User: A phenylalanine in one loop of my target, a PadR-like transcriptional regulator from Pseudomonadota, is ringed by nanobody side chains. How is the interface arranged around it?

Target: MSKPILTNRGEFIDALAALSRGNVIVRLDDGSDACVLDGVRLMWSFPSLISYGLIAEFNNVEGFSGARYYRLTAAGHQFAHRALAAWRARPLLERLAIRLFG

Starting nanobody: DVQLVESGGGLVQPGGSLRLSCAASGFTISDYNMGWFRQAPGKEREFIGAIFAGGGFTYYAVSEKGRFTISRDNSKNTLYLQMNSLRPEDTAVYYCAAIPRGRNSGLTRSSFAYWGQGTLVTVSS

Here is the predicted structure of the unmutated complex.
Amino acid sequence: MSKPILTNRGEFIDALAALSRGNVIVRLDDGSDACVLDGVRLMWSFPSLISYGLIAEFNNVEGFSGARYYRLTAAGHQFAHRALAAWRARPLLERLAIRLFG
Amino acid sequence: DVQLVESGGGLVQPGGSLRLSCAASGFTISDYNMGWFRQAPGKEREFIGAIFAGGGFTYYAVSEKGRFTISRDNSKNTLYLQMNSLRPEDTAVYYCAAIPRGRNSGLTRSSFAYWGQGTLVTVSS
Repeated sequence: MSKPILTNRGEFIDALAALSRGNVIVRLDDGSDACVLDGVRLMWSFPSLISYGLIAEFNNVEGFSGARYYRLTAAGHQFAHRALAAWRARPLLERLAIRLFG
Repeated sequence: DVQLVESGGGLVQPGGSLRLSCAASGFTISDYNMGWFRQAPGKEREFIGAIFAGGGFTYYAVSEKGRFTISRDNSKNTLYLQMNSLRPEDTAVYYCAAIPRGRNSGLTRSSFAYWGQGTLVTVSS
């Protein structure tokens, strides 16, 4: 099995920020397998987040039937802290270019 | 002063159809995840489905079996629930609700921070 490739760094960093704020990914069990985080559908990041061990499914006692919930692991929190710090240290123009061109 | 106001409830015969409206003020509905719930007498509040912010992707609870359709009209800042093939067991107070973005924005009962007052739907056999 090939490993997932990080295909959009802007979405990935935004996902880590949202997860670090306490949001969770909701994976819908409706044939689409859509993943939603903080109101926005994730297009590219879920495979990488899973394969790198940064998120894991948990039993959300307040969750709805037919939805699966994922949150940062301990490794995910440590990674997110470092990744977000490194991201914020980049020049603004570099960050904008990464968001525009991937 | 965020406000959600449901309308369109009433008495309908079995097999009939009804369209509920939820007018929002104080915020733009396309920026929020919006949902519909119902509560029948003596039962817990039941989730019907949601429409997500941005692209308007929808999700429905398995129990409704394709009889209900959620939509929105961003120009009128209004959420809709189209209900078809109504049955007596659909009798309930129907609520619209909203999940603000930022924190705790998952699709859970506790994520819904804003609620309407409800509109009664009675399906009489």

Reply: That is target Phe64, numbering each chain sequentially rather than by an antibody scheme. Binder Phe37, Phe47, Leu107, Arg109 and Phe112 surround it. The binder's CDR2 loop covers target strand residues Leu28, Ala34 and Val36, while CDR3 hydrogen-bonds to target Arg21, Asn23, Asp38, Glu62 and Tyr69. All structures and outcomes here are computed, not measured. Each design is compared with the reference, the best sequence so far.

User: Would the F52W variant bind better or worse than the start?

Reply: Worse, by prediction. Binder Phe52 in CDR2 rests against target Leu28 and Val36, and with tryptophan there is no reliable model of the complex. The larger ring probably fits this hydrophobic patch poorly, so phenylalanine stays.

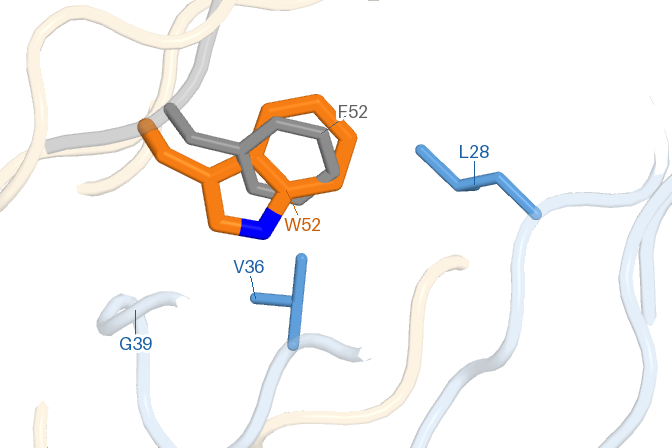
F52W, with the old side chain gray, the new one orange, and target Leu28, Val36 and Gly39 blue. These views use one predicted model apiece and draw its polar contacts as dashes; a bond that most other predictions lack is treated as absent in the text.

User: Will R109D let the binder engage the target more strongly?

Reply: No, it is expected to engage less strongly. Binder Arg109 in CDR3 lies against target Phe64, and the aspartate design cannot be placed with confidence. A short, negatively charged side chain may be unable to cover the ring as arginine does.

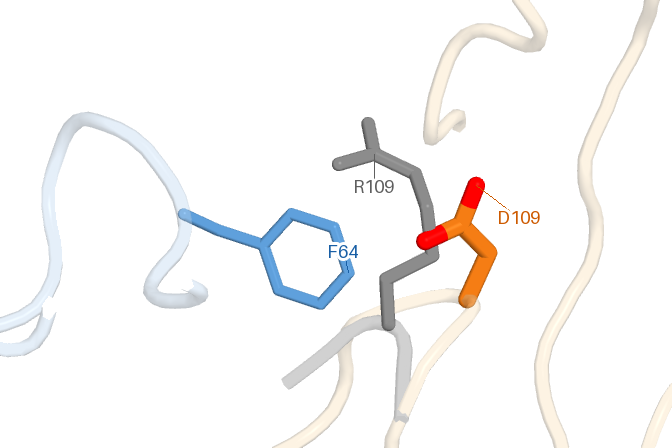
R109D laid onto the earlier design's pose, beside target Phe64.

User: In what direction, if any, would R103H move binding?

Reply: Predicted binding stays about where it is. Arginine and histidine at this CDR3 position both hydrogen-bond to the backbone of target Arg21, which may be why they are interchangeable. The reference keeps Arg103.

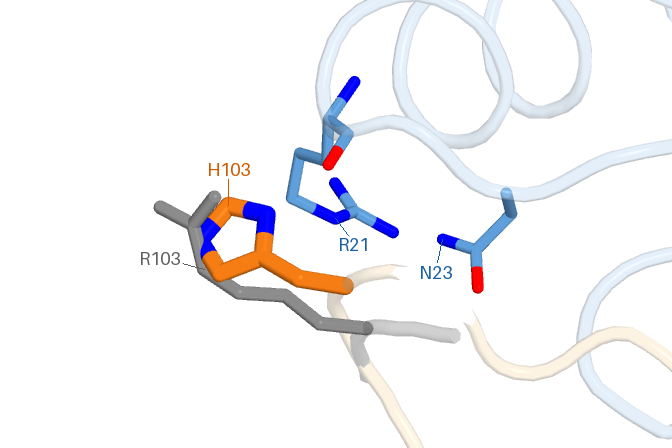
R103H with target Arg21 and Asn23.

User: Quick check on T58H: gain, loss, or wash?

Reply: A predicted wash. Binder Thr58 in CDR2 only grazes target Asp30, and histidine only grazes Leu28 and Asp30. Nearby, binder Ala53 meets target Gly39, while binder Tyr59 leaves target Asp30 and trades its hydrogen bond to Gly66 for packing. These shifts seem to cancel, and the start remains the reference.

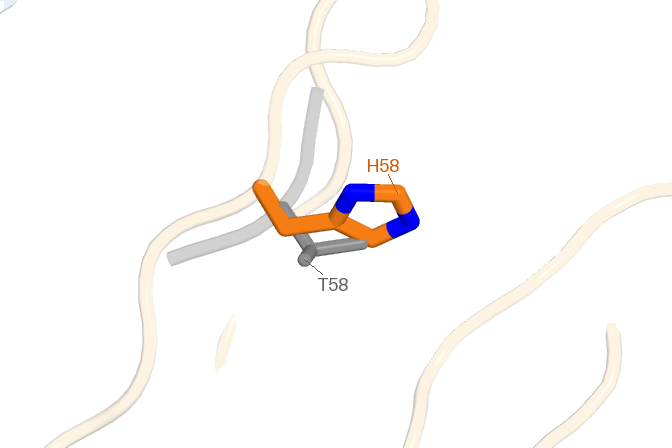
T58H, with no target residue close enough to be drawn.

User: Should G106Q be considered a gain-of-binding variant?

Reply: Yes, it is predicted to gain binding. Binder Gly106 in CDR3 hardly reaches target Val24 and Val26, whereas glutamine leans on Val24 and hydrogen-bonds to target Asn60, apparently filling unused space. Binder Arg103 and Asn104 also gain contacts with target Arg21, and binder Ser105 exchanges a hydrogen bond to target Asn23 for a backbone bond to Val24. This design becomes the reference.

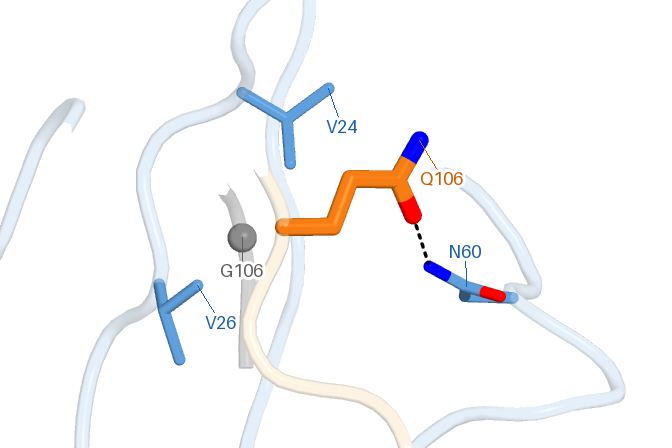
G106Q with target Val24, Val26 and Asn60.

User: Would S105K bind better or worse than that reference?

Reply: Worse, as modelled. Binder Ser105 bonds through its backbone to target Asn23 and Val24, and its side chain tucks against target Asp38 with a hydrogen bond. Lysine yields no dependable pose. Its charge could in principle suit Asp38, but it is probably too long for the space.

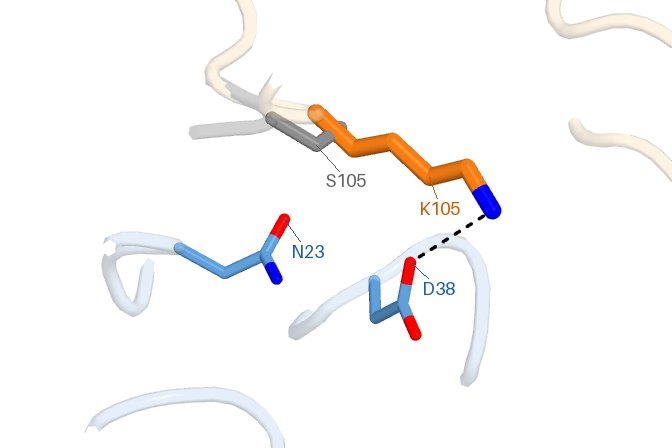
S105K with target Asn23 and Asp38.

User: Will F57L make the binder hold the target more strongly?

Reply: Yes, more strongly in the prediction. Binder Phe57 in CDR2 touches target Leu28, Ser32 and Ala34. Leucine keeps Leu28 and Ala34, while binder Thr108 loses contact with target Tyr69. A smaller aliphatic group may sit more comfortably here, though the contacts alone don't explain the gain. The replacement joins G106Q in the reference.

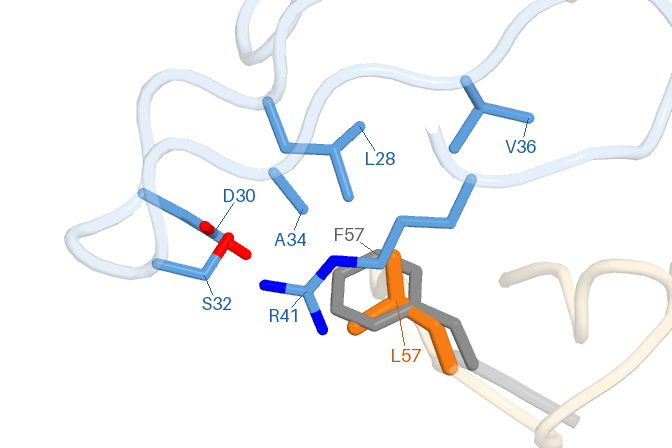
F57L with target residues including Leu28, Ser32 and Ala34.

User: Which way, if any, would R103P move binding?

Reply: Downward, by prediction. Proline touches target Arg21 as binder Arg103 now does, but its neighbours suffer. Binder Gly102 loses its backbone bond to Arg21, and binder Ser105 loses its backbone bond to target Val24 and its close fit against Asp38. Since histidine is tolerated here, proline's constrained backbone is the likely cause.

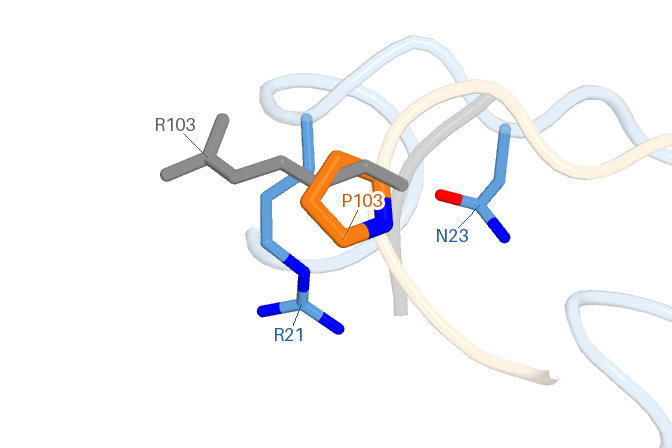
R103P with target Arg21 and Asn23.

User: Is R101N a gain, a loss, or a wash?

Reply: A large predicted loss. In the reference, binder Arg101 in CDR3 lies along target Asp38, forms a salt bridge with it and hydrogen-bonds to its backbone. With asparagine, no trustworthy pose emerges. Shorter and neutral, it presumably lacks both the reach and the charge for this acidic partner.

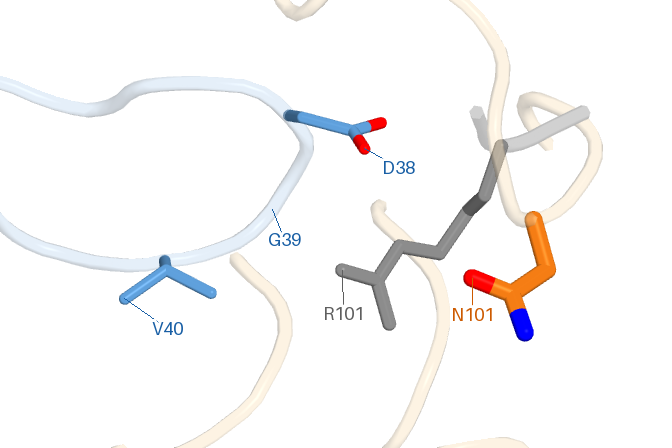
R101N laid onto the earlier design's pose, with target Asp38, Gly39 and Val40.

User: Does Y59V count as a gain-of-binding variant?

Reply: No, its computed binding is far worse. Binder Tyr59 in CDR2 spans target Leu28 and Gly66 and hydrogen-bonds to the Gly66 backbone, while valine reaches only Leu28. The pose shifts: binder Ala53 and Leu57 lose their packing, as binder Thr108 meets target Tyr69 and binder Arg109 bonds to target Glu62 and Gly63. The ring seems to help seat CDR2, and the reference is unchanged.

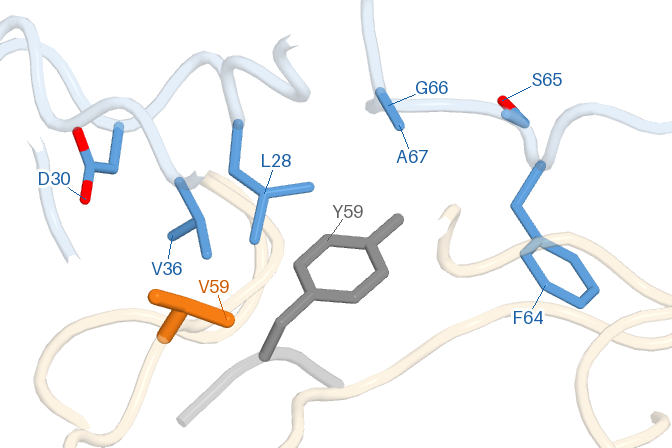
Y59V with target residues including Leu28, Phe64 and Gly66.

User: Would Y59W bind better or worse than the reference?

Reply: Better, according to the prediction. Tryptophan gives up tyrosine's hydrogen bond but still covers target Leu28 and Gly66, and extends to Asp30, Phe64 and Ala67. That broader cover plausibly outweighs the missing bond and the loss of contact between binder Leu57 and target Ala34. Y59W is carried forward.

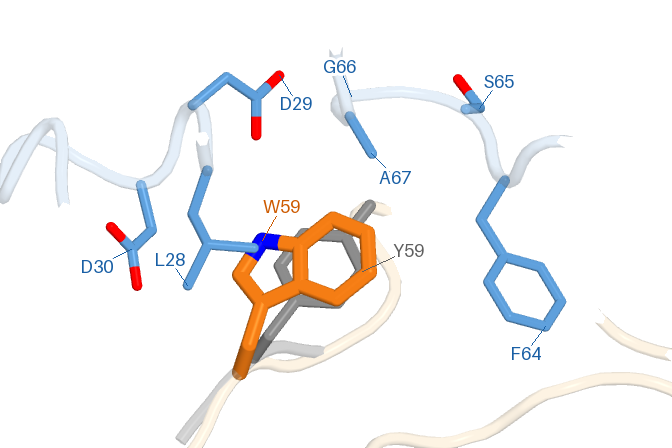
Y59W with target residues including Leu28, Asp30, Phe64, Gly66 and Ala67.

User: Will N104Y let the binder engage more strongly?

Reply: No, about as strongly, as modelled. Binder Asn104 in CDR3 bonds to target Arg21 and Asn23 through its backbone, and tyrosine does the same. The ring adds contact with target Gly22, and binder Val62 meets target Ser65, without evident benefit. The backbone seems to be what matters here, and Asn104 stays.

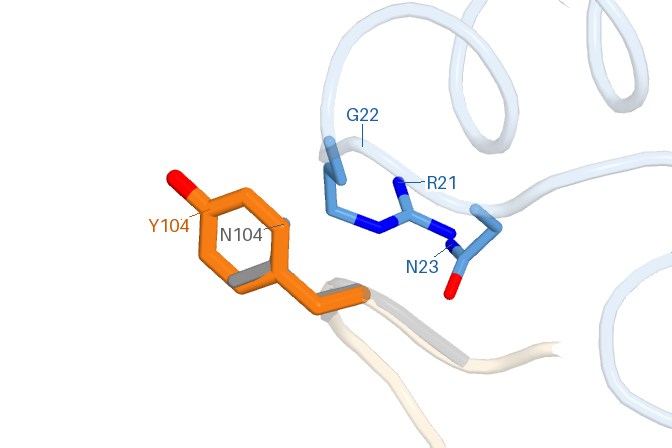
N104Y with target Arg21, Gly22 and Asn23.

User: In what direction, if any, would F52A move binding?

Reply: Sharply downward, in the prediction. Where binder Phe52 covers target Leu28 and Val36, alanine makes no lasting contact. Binder Trp59 also loses target Asp30 and Ala67, and binder Gly102 its bond to target Arg21. Removing the ring probably leaves a hollow that loosens the surrounding interface.

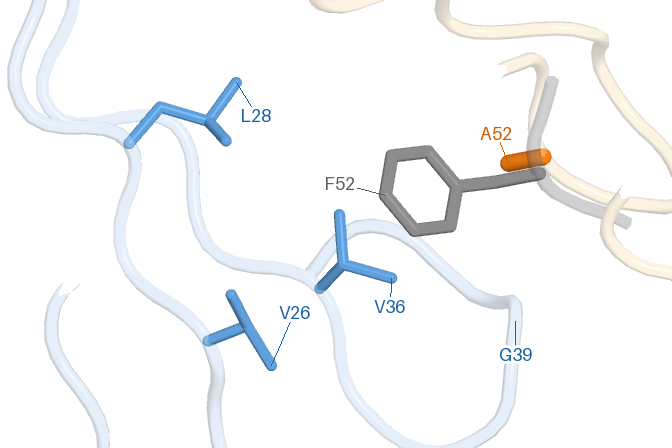
F52A with target Val26, Leu28, Val36 and Gly39.

User: And S105V: gain, loss, or wash?

Reply: A computed loss. Valine keeps serine's backbone bonds to target Asn23 and Val24 and presses against Asn23 and Asp38, but has no hydroxyl to hydrogen-bond to Asp38. Taken with lysine, this suggests that the position suits a small polar side chain.

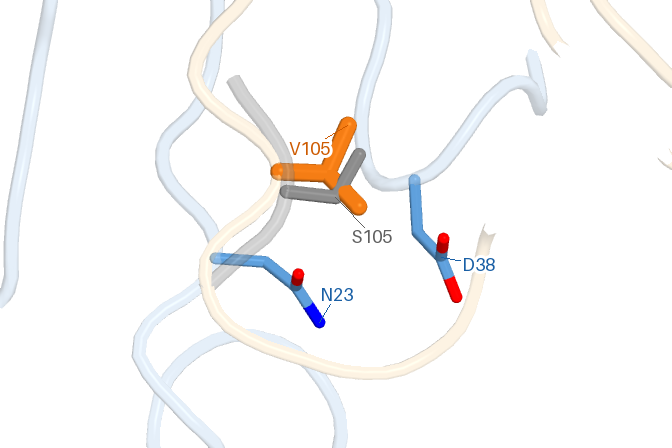
S105V with target Asn23 and Asp38.

User: Should N33T be considered a gain-of-binding variant?

Reply: Yes, it is expected to gain binding. Binder Asn33 in CDR1 merely brushes target Asp38 and Gly39, and threonine brushes only Gly39. Elsewhere, binder Leu57 regains target Ala34 and binder Val62 meets target Ser65, while binder Phe37 leaves target Phe64. The benefit may be indirect, as threonine's own contacts don't account for it. N33T enters the reference.

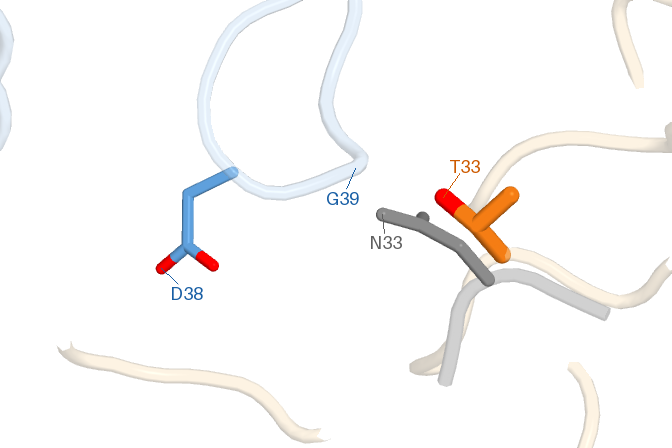
N33T with target Asp38 and Gly39.

User: Would F52Y bind better or worse than this reference?

Reply: It is predicted to bind worse. Tyrosine retains phenylalanine's contacts with target Leu28 and Val36 and adds Gly39, but binder Leu57 loses target Ala34. The hydroxyl may crowd the site or be costly to bury, so Phe52 is kept.

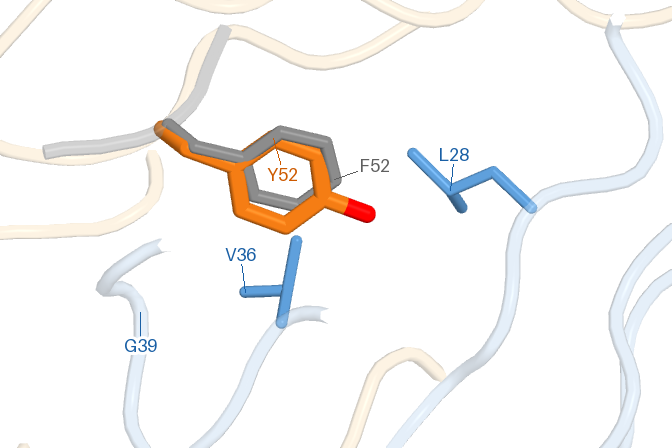
F52Y with target Leu28, Val36 and Gly39.

User: Which design comes out best overall?

Reply: N33T/F57L/Y59W/G106Q. Its predicted binding is far better than the start's, and its interface is modelled with confidence.

Its sequence: DVQLVESGGGLVQPGGSLRLSCAASGFTISDYTMGWFRQAPGKEREFIGAIFAGGGLTWYAVSEKGRFTISRDNSKNTLYLQMNSLRPEDTAVYYCAAIPRGRNSQLTRSSFAYWGQGTLVTVSS

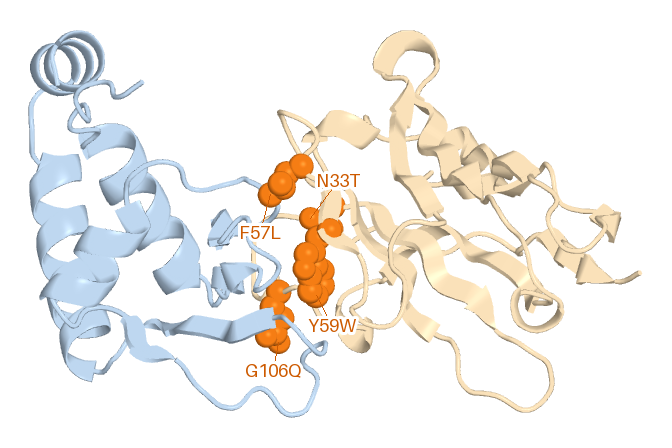
The whole final complex, target pale blue and binder pale orange, with the N33T/F57L/Y59W/G106Q side chains as orange spheres.

User: So what does this target want from a binder?

Reply: Over the target strands around Leu28, the predictions favor hydrophobic CDR2 side chains sized to each position. That means phenylalanine at 52 over smaller, larger or more polar residues, leucine at 57, and a broad aromatic at 59, preferably tryptophan.

Facing target Asp38, they favor a long, positive arginine at binder position 101 and a small, polar serine at 105. Glutamine suits binder position 106, where it reaches target Val24 and Asn60, and threonine is preferred at 33 for less clear reasons. Target Phe64 stays enclosed by binder Phe47, Trp59, Leu107, Arg109 and Phe112.

Binder positions 58, 103 and 104 each tolerate a ring-bearing replacement (histidine, histidine and tyrosine) without profiting from it. The predictions disfavor proline at 103, lysine or valine at 105 and aspartate at 109, and above all cutting back the side chains at 52, 59 or 101.